Fitting a nanobody to a bacterial nucleic-acid-binding protein

How does a binder grip a surface where charged side chains lie beside oily ones? It has to cover the hydrophobic patches while finding partners for the polar groups it takes away from water. A site on a bacterial nucleic-acid-binding protein poses this problem, and the binder here is a nanobody.

Target sequence: MTGIDTNVLVRYITRDHPEQYKAAKRHLESNCTQEDPGYVNVIVLCELAWVLTTAYDAASEEVARVIDQLLRTRQLQIQCRDQVRSALAEHRDSRAGFPDCLIGHLNREEGAGETVTFDQDAAQMGRWRELEW

Starting nanobody: QVQLQESGGGLVQAGDSLRLSCAASGRTIDSLAMGWFRQAPGKEREFVAASYLLNKYADSVKGRFTISRNNAKNTVYLQMNSLKPEDTAVYYCVALDSDNWPDVSEAGAYEYWGQGTQVTVSS

This is the structural model for those sequences.
Amino acid sequence: MTGIDTNVLVRYITRDHPEQYKAAKRHLESNCTQEDPGYVNVIVLCELAWVLTTAYDAASEEVARVIDQLLRTRQLQIQCRDQVRSALAEHRDSRAGFPDCLIGHLNREEGAGETVTFDQDAAQMGRWRELEW
Amino acid sequence: QVQLQESGGGLVQAGDSLRLSCAASGRTIDSLAMGWFRQAPGKEREFVAASYLLNKYADSVKGRFTISRNNAKNTVYLQMNSLKPEDTAVYYCVALDSDNWPDVSEAGAYEYWGQGTQVTVSS
Repeated sequence: MTGIDTNVLVRYITRDHPEQYKAAKRHLESNCTQEDPGYVNVIVLCELAWVLTTAYDAASEEVARVIDQLLRTRQLQIQCRDQVRSALAEHRDSRAGFPDCLIGHLNREEGAGETVTFDQDAAQMGRWRELEW
Repeated sequence: QVQLQESGGGLVQAGDSLRLSCAASGRTIDSLAMGWFRQAPGKEREFVAASYLLNKYADSVKGRFTISRNNAKNTVYLQMNSLKPEDTAVYYCVALDSDNWPDVSEAGAYEYWGQGTQVTVSS
């Protein structure tokens, strides 16, 4: 089982570097299998969403499609898959970015009663509270 | 299994705008990679745009063409602005099951093709 870094996913998805794309494709489609998957952790998922938004001008819907496709990729094992699925659904239904949605679901899974923030869009989610200052 | 019907083609002048529509039937487009190819007389089919994970455009149309979709109407659109005589072609709507992370710019990746709609741009 190999861990998958953010830049491997970026090259695979965007194909903006032909040689690195070819290497990423070989690893993700040939070396990774259901029996020996590539592992994608939640840090990579959040970084990927941020990179696509900021460097590639991806719209919220496009980020959602990428995360959904990763969840459907049988040769990939996604860390905290249930919380990632819940975060994706919340991201689609709100103005909050995918990383903020995932933060909230991971915190809830560990027993946090609420997540505090200065971000007004994030504060709209259930079990979030905007800090006054 | 998926049928694609293009509409909205026609004759326009350089600088005009035109919007192509592609109605899909047989399956919902939610899970499909959808796109547009074009073929000018005497030339090979050429990638124009795709709506997949990230929207992708051929260099020759970036900034002028926009692909979009309406999943509720099961329809994909190609908004074509600032049209040039070089954009004259038959435009084909295309679709593919996206489960395999396909190369959306390769014509050979697509399983389903519409019949095409003619776009003619006069100078």

All structures and binding effects here come from computation, not measurement. Residues are numbered sequentially along each chain, not by an antibody scheme.

At the start, the nanobody's CDR2 loop lies against target I13, E62, R65, V66 and Q69, while CDR3 reaches target R15 and Q69. Each design edits the nanobody and is compared with the reference, the best design so far.

1. Does the D103A variant outperform the reference? No; it is predicted to bind less well. In CDR3, D103 rests against target R15 and forms a salt bridge with it. With alanine, the nanobody cannot be placed reliably. The charge pair probably helps hold this arrangement, and a methyl group offers nothing in exchange.

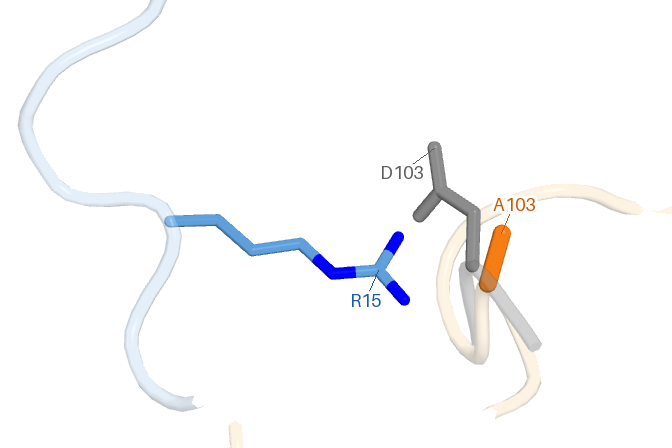
D103A is shown beside target R15, with the old side chain gray, the new one orange and target residues blue. Only one of the repeated predictions is pictured each time, with dashes for its possible hydrogen bonds; the text follows the consensus of the predictions, so the two can differ.

2. With L53R and D99Q, is binding tightened or loosened? Greatly loosened, by the look of the prediction. CDR2's L53 lies against target R65, V66 and Q69, and CDR3's D99 makes a backbone hydrogen bond with Q69. The variant has no dependable placement. An arginine beside target R65 may be repelled, though either edit could be responsible.

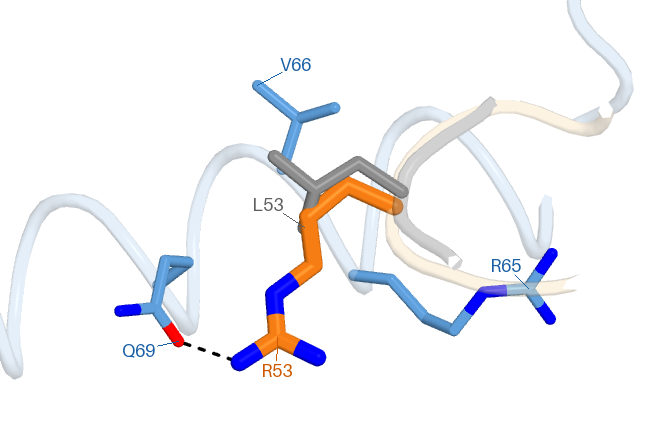
L53R is shown with target R65, V66 and Q69.

3. What happens when the binder carries L53E and D103E? Predicted binding stays about level. E53 keeps the backbone hydrogen bond to target R65 and still leans on V66 and Q69, while E103 preserves the salt bridge to R15. Binder D99 also pairs with target R74. Acids seem tolerable beside these arginines, but the reference stands.

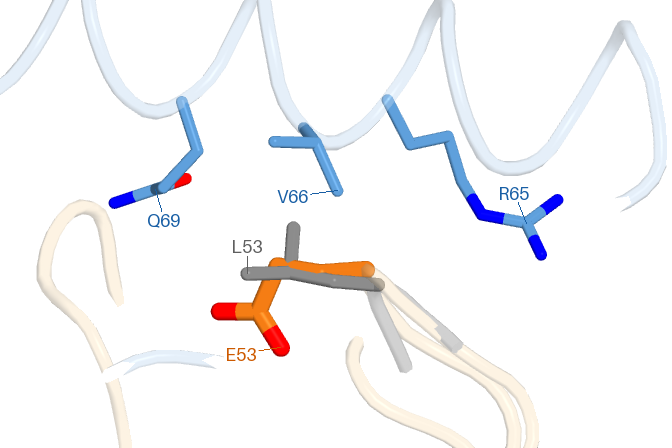
L53E is shown with target R65, V66 and Q69.

4. What is the binding outcome of L53F? A large predicted reduction. Leucine fits against target R65, V66 and Q69, whereas phenylalanine leaves the complex unresolved. Both are hydrophobic, so oiliness is not enough. Perhaps this rigid ring fits poorly while its neighbors stay unchanged.

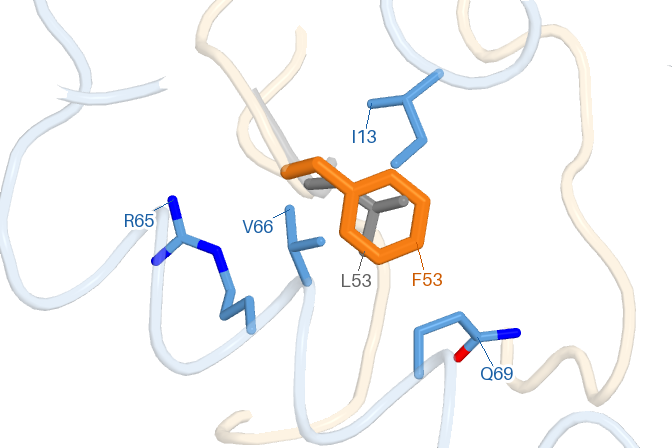
L53F is shown with target I13, R65, V66 and Q69.

5. Does a variant with Y52F, L53Y, L54M and S98I outperform the reference? No; predicted performance is on par, so the reference stays. F52 keeps the backbone hydrogen bond to target R65, which needs no hydroxyl. Y53 contacts target I13, R65 and V66 and hydrogen-bonds to the I13 backbone. M54 only grazes I13 and E62, where leucine sat snugly, and I98 loses the backbone bond to Q69. A ring can therefore fit at 53, perhaps helped by its hydroxyl or the accompanying edits.

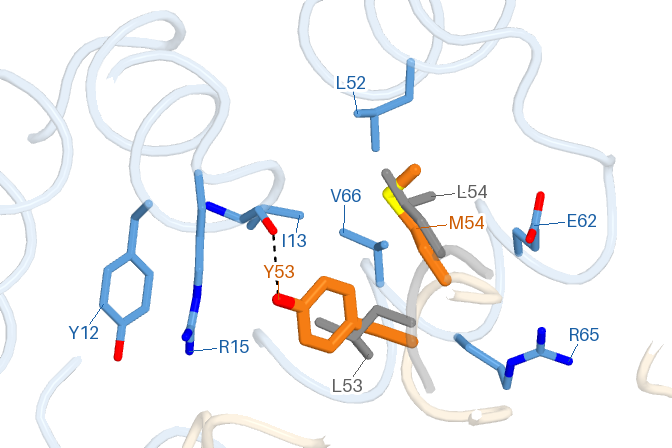
L53Y and L54M are shown among target residues including I13, E62, R65 and V66.

6. Do S98P, P102W, S105T and Y110M tighten or loosen binding? They loosen it, the model suggests. Within CDR3, S98 and P102 make backbone hydrogen bonds with target Q69 and R15 respectively, while S105 and Y110 have no lasting contact. The variant's position is uncertain. Moving a proline may reshape the loop, but no single edit can be blamed.

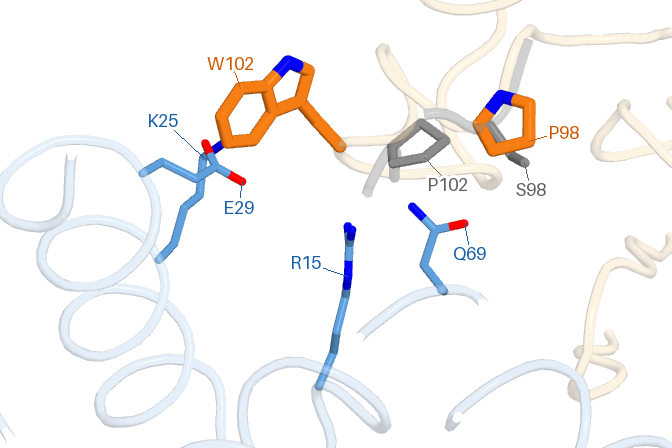
P102W and S98P are overlaid on the reference pose near target R15, K25, E29 and Q69.

7. What happens with L53Y, L54H, N55W and W101L? Predicted binding deteriorates sharply. These edits alter CDR2's contacts around target I13, E62 and R65. They also remove the W101 ring, which nestles against target Y12, I13, Q69 and L70 and hydrogen-bonds to T73. No reliable complex emerges, possibly because both loops are disturbed at once.

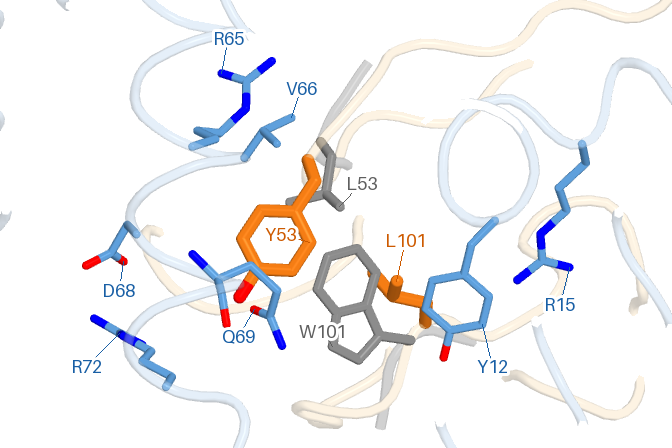
W101L and L53Y are overlaid on the reference pose near target Y12, R15, R65, V66 and Q69.

8. What is the outcome of W101L with D103Q? A reduction in predicted binding, with no trustworthy placement. Leucine lacks tryptophan's broad surface and hydrogen-bond donor, and neutral glutamine cannot form the salt bridge to target R15. Either loss could account for the result.

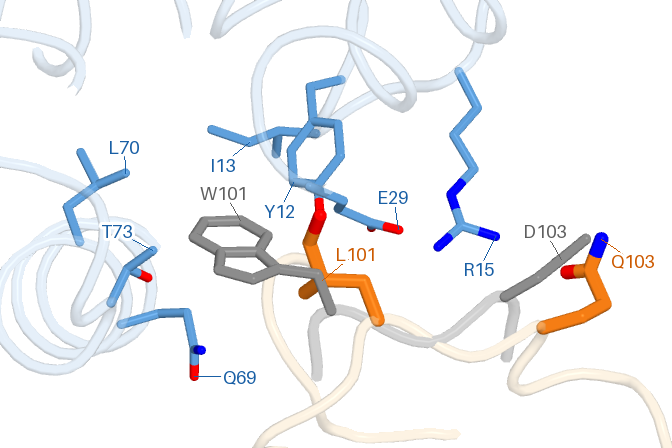
W101L and D103Q are shown among target residues including Y12, I13, R15, L70 and T73.

9. Does the D103Y variant outperform the reference? Yes; it is predicted to bind better and becomes the reference. Y103 gives up the salt bridge to target R15 and only brushes P18, but the whole nanobody shifts. Binder L53 gains contact with target I13, N55 settles against E62, and S98 makes a backbone hydrogen bond with R15. Binder R69 leaves the like-charged target R65, while L54 loses E62 and W101 loses Y12. The benefit seems to lie in the new arrangement, which can do without an acid at 103.

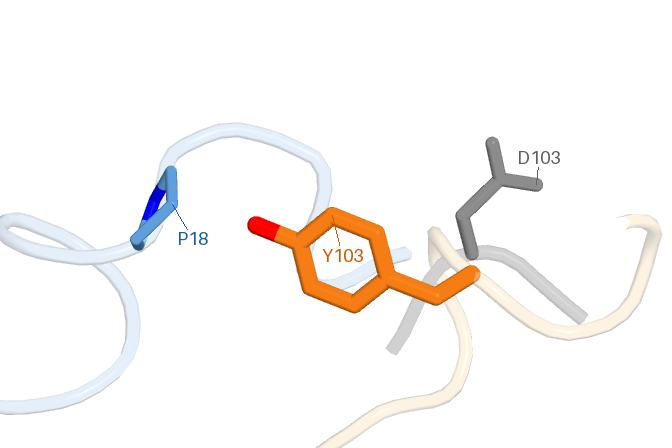
D103Y is shown near target P18, with the earlier binder overlaid on the variant's pose.

10. With P102K, is binding tightened or loosened? Seemingly neither, in the prediction, so the edit is not kept. P102 now rests on target R15, whereas lysine lies against P18, and binder Y52 picks up contact with R15. This looks like an even trade.

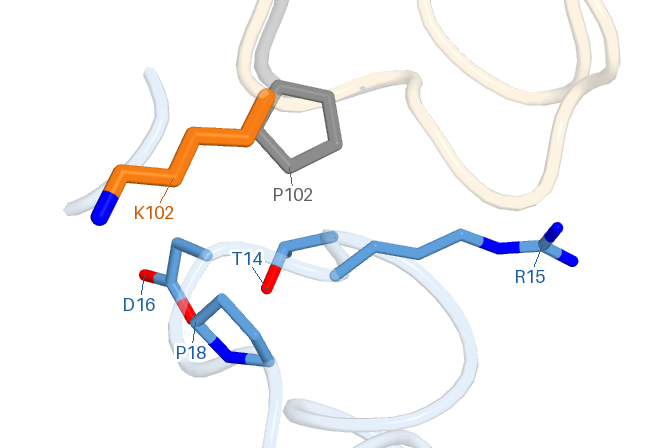
P102K is shown with target T14, R15, D16 and P18.

11. What happens when the binder carries T28D, S51T, S98P and P102K? Predicted binding improves, and all four edits enter the reference. K102 lies against target P18 and hydrogen-bonds to the D16 backbone. P98 keeps the backbone bond to target R15 but loses serine's additional hydrogen bond. T51, like serine, only skims R65, and position 28 in CDR1 stays out of contact. Proline may steady CDR3, but no edit can claim the gain, and P102K alone makes no clear difference.

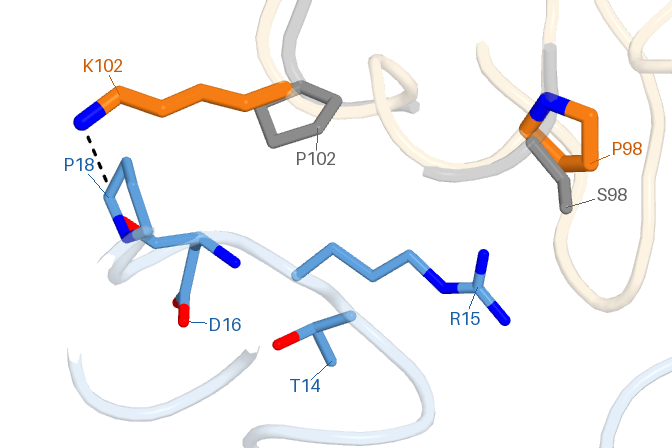
P102K and S98P are shown with target T14, R15, D16 and P18.

12. What is the outcome of I29P with Y110V? A predicted improvement, and both edits are carried forward. Neither position, in CDR1 and CDR3 respectively, touches the target steadily before or after, and K102 even loses its hydrogen bond to target D16. The contacts do not explain this gain.

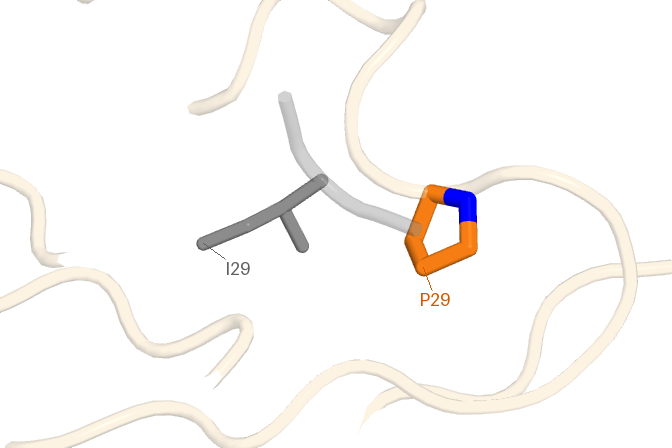
I29P is shown with no target residue close enough to draw.

13. Does a variant with Y52W, L53D, D99W and W101S outperform the reference? No; it is predicted to underperform badly and has no secure placement. In the reference, D99 now forms salt bridges with target R15 and K25 and hydrogen-bonds to Y21, while W101 lies against R15. Y52 and L53 make backbone bonds with R65, and L53 covers I13 and Q69. Losing an acid between positive charges is plausibly costly, though the other edits may contribute.

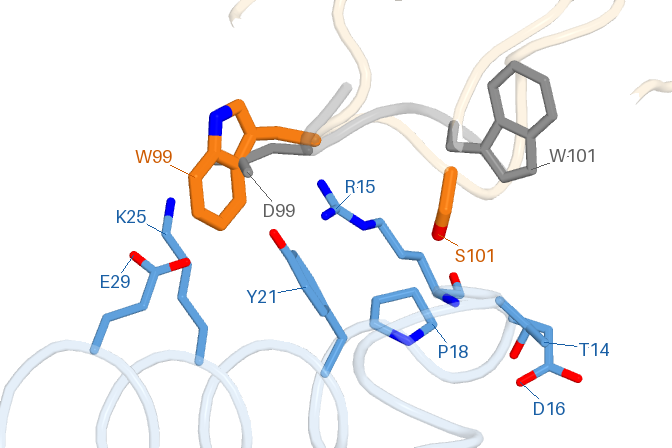
D99W and W101S are overlaid on the reference pose near target residues including R15, Y21 and K25.

14. With L54I, is binding tightened or loosened? Loosened, as modelled. L54 sits against target I13, but isoleucine contacts T14 instead. Binder W101 also reaches T14 and K102 regains its bond to D16, without making up the difference. Branching nearer the backbone may cover the hydrophobic I13 less well.

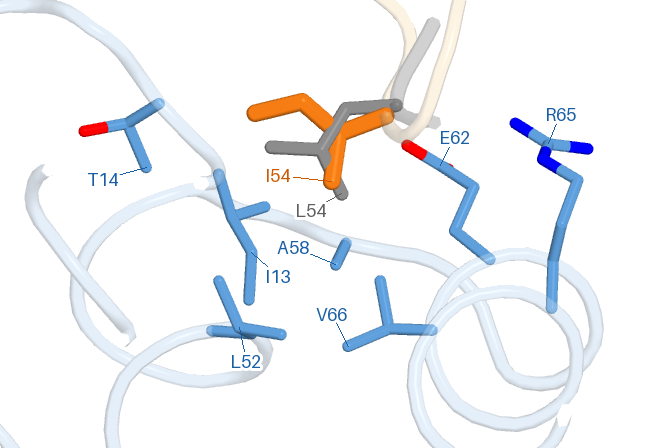
L54I is shown among target residues including I13, T14, L52 and V66.

15. What happens with L53H, L54H, N55K and D99I? Predicted binding deteriorates steeply, and the pose becomes uncertain. Polar histidines replace the leucines on target I13, lysine replaces the N55 that hydrogen-bonds with E62 and R65, and isoleucine cannot pair with R15 or K25. Each is a plausible cost, but they cannot be separated.

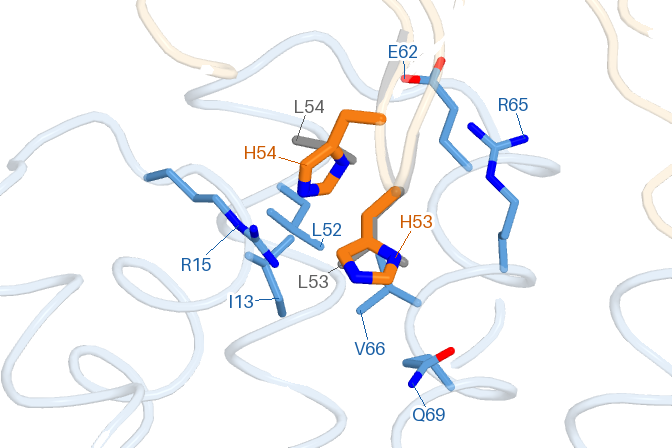
L54H and L53H are overlaid on the reference pose near target residues including I13, E62, R65 and Q69.

16. What is the outcome of G108S? No meaningful shift in predicted binding, and the reference stays. Neither glycine nor serine at this CDR3 position has a persistent target contact, so the added hydroxyl apparently has little to do.

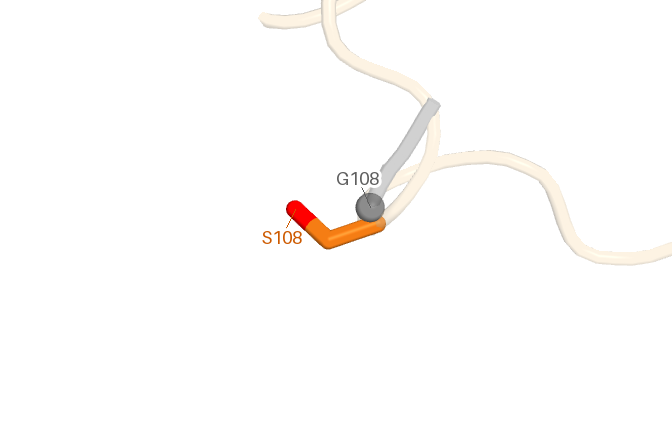
G108S is shown with no target residue close enough to draw.

The best overall is design 12, carrying T28D, I29P, S51T, S98P, P102K, D103Y and Y110V. It is predicted to bind far better than the start, with a confidently modelled interface.

Final nanobody: QVQLQESGGGLVQAGDSLRLSCAASGRDPDSLAMGWFRQAPGKEREFVAATYLLNKYADSVKGRFTISRNNAKNTVYLQMNSLKPEDTAVYYCVALDPDNWKYVSEAGAVEYWGQGTQVTVSS

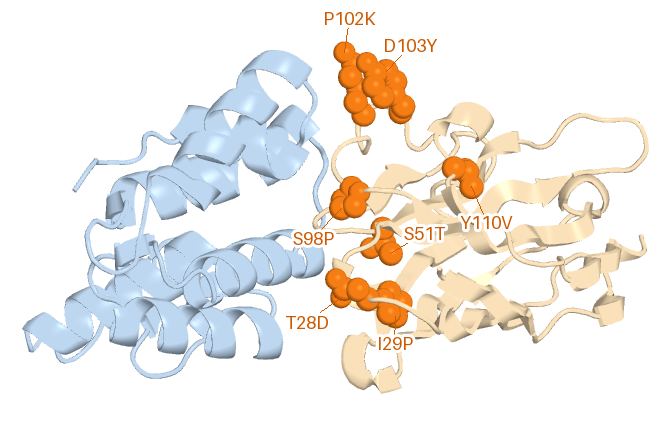
The final complex is shown with the target pale blue, the binder pale orange and the side chains that differ from the start as orange spheres.

What does this target want from a binder? In CDR2, the predictions favor leucines at 53 and 54 over target I13, backbone hydrogen bonds from 52 and 53 to R65, and asparagine at 55 beside E62 and R65. In CDR3, they favor aspartate at 99 to meet target R15, K25 and Y21, tryptophan at 101 against R15, and tyrosine at 103, which accompanies the shifted pose. P98 by target R15 and K102 along D16 and P18 complete the interface, though their support comes only from a combined edit.

The predictions disfavor phenylalanine at 53, isoleucine at 54 and alanine at 103. Every design that replaces N55, D99 or W101 also fares worse, although always with other edits present, so those residues are safest left in place.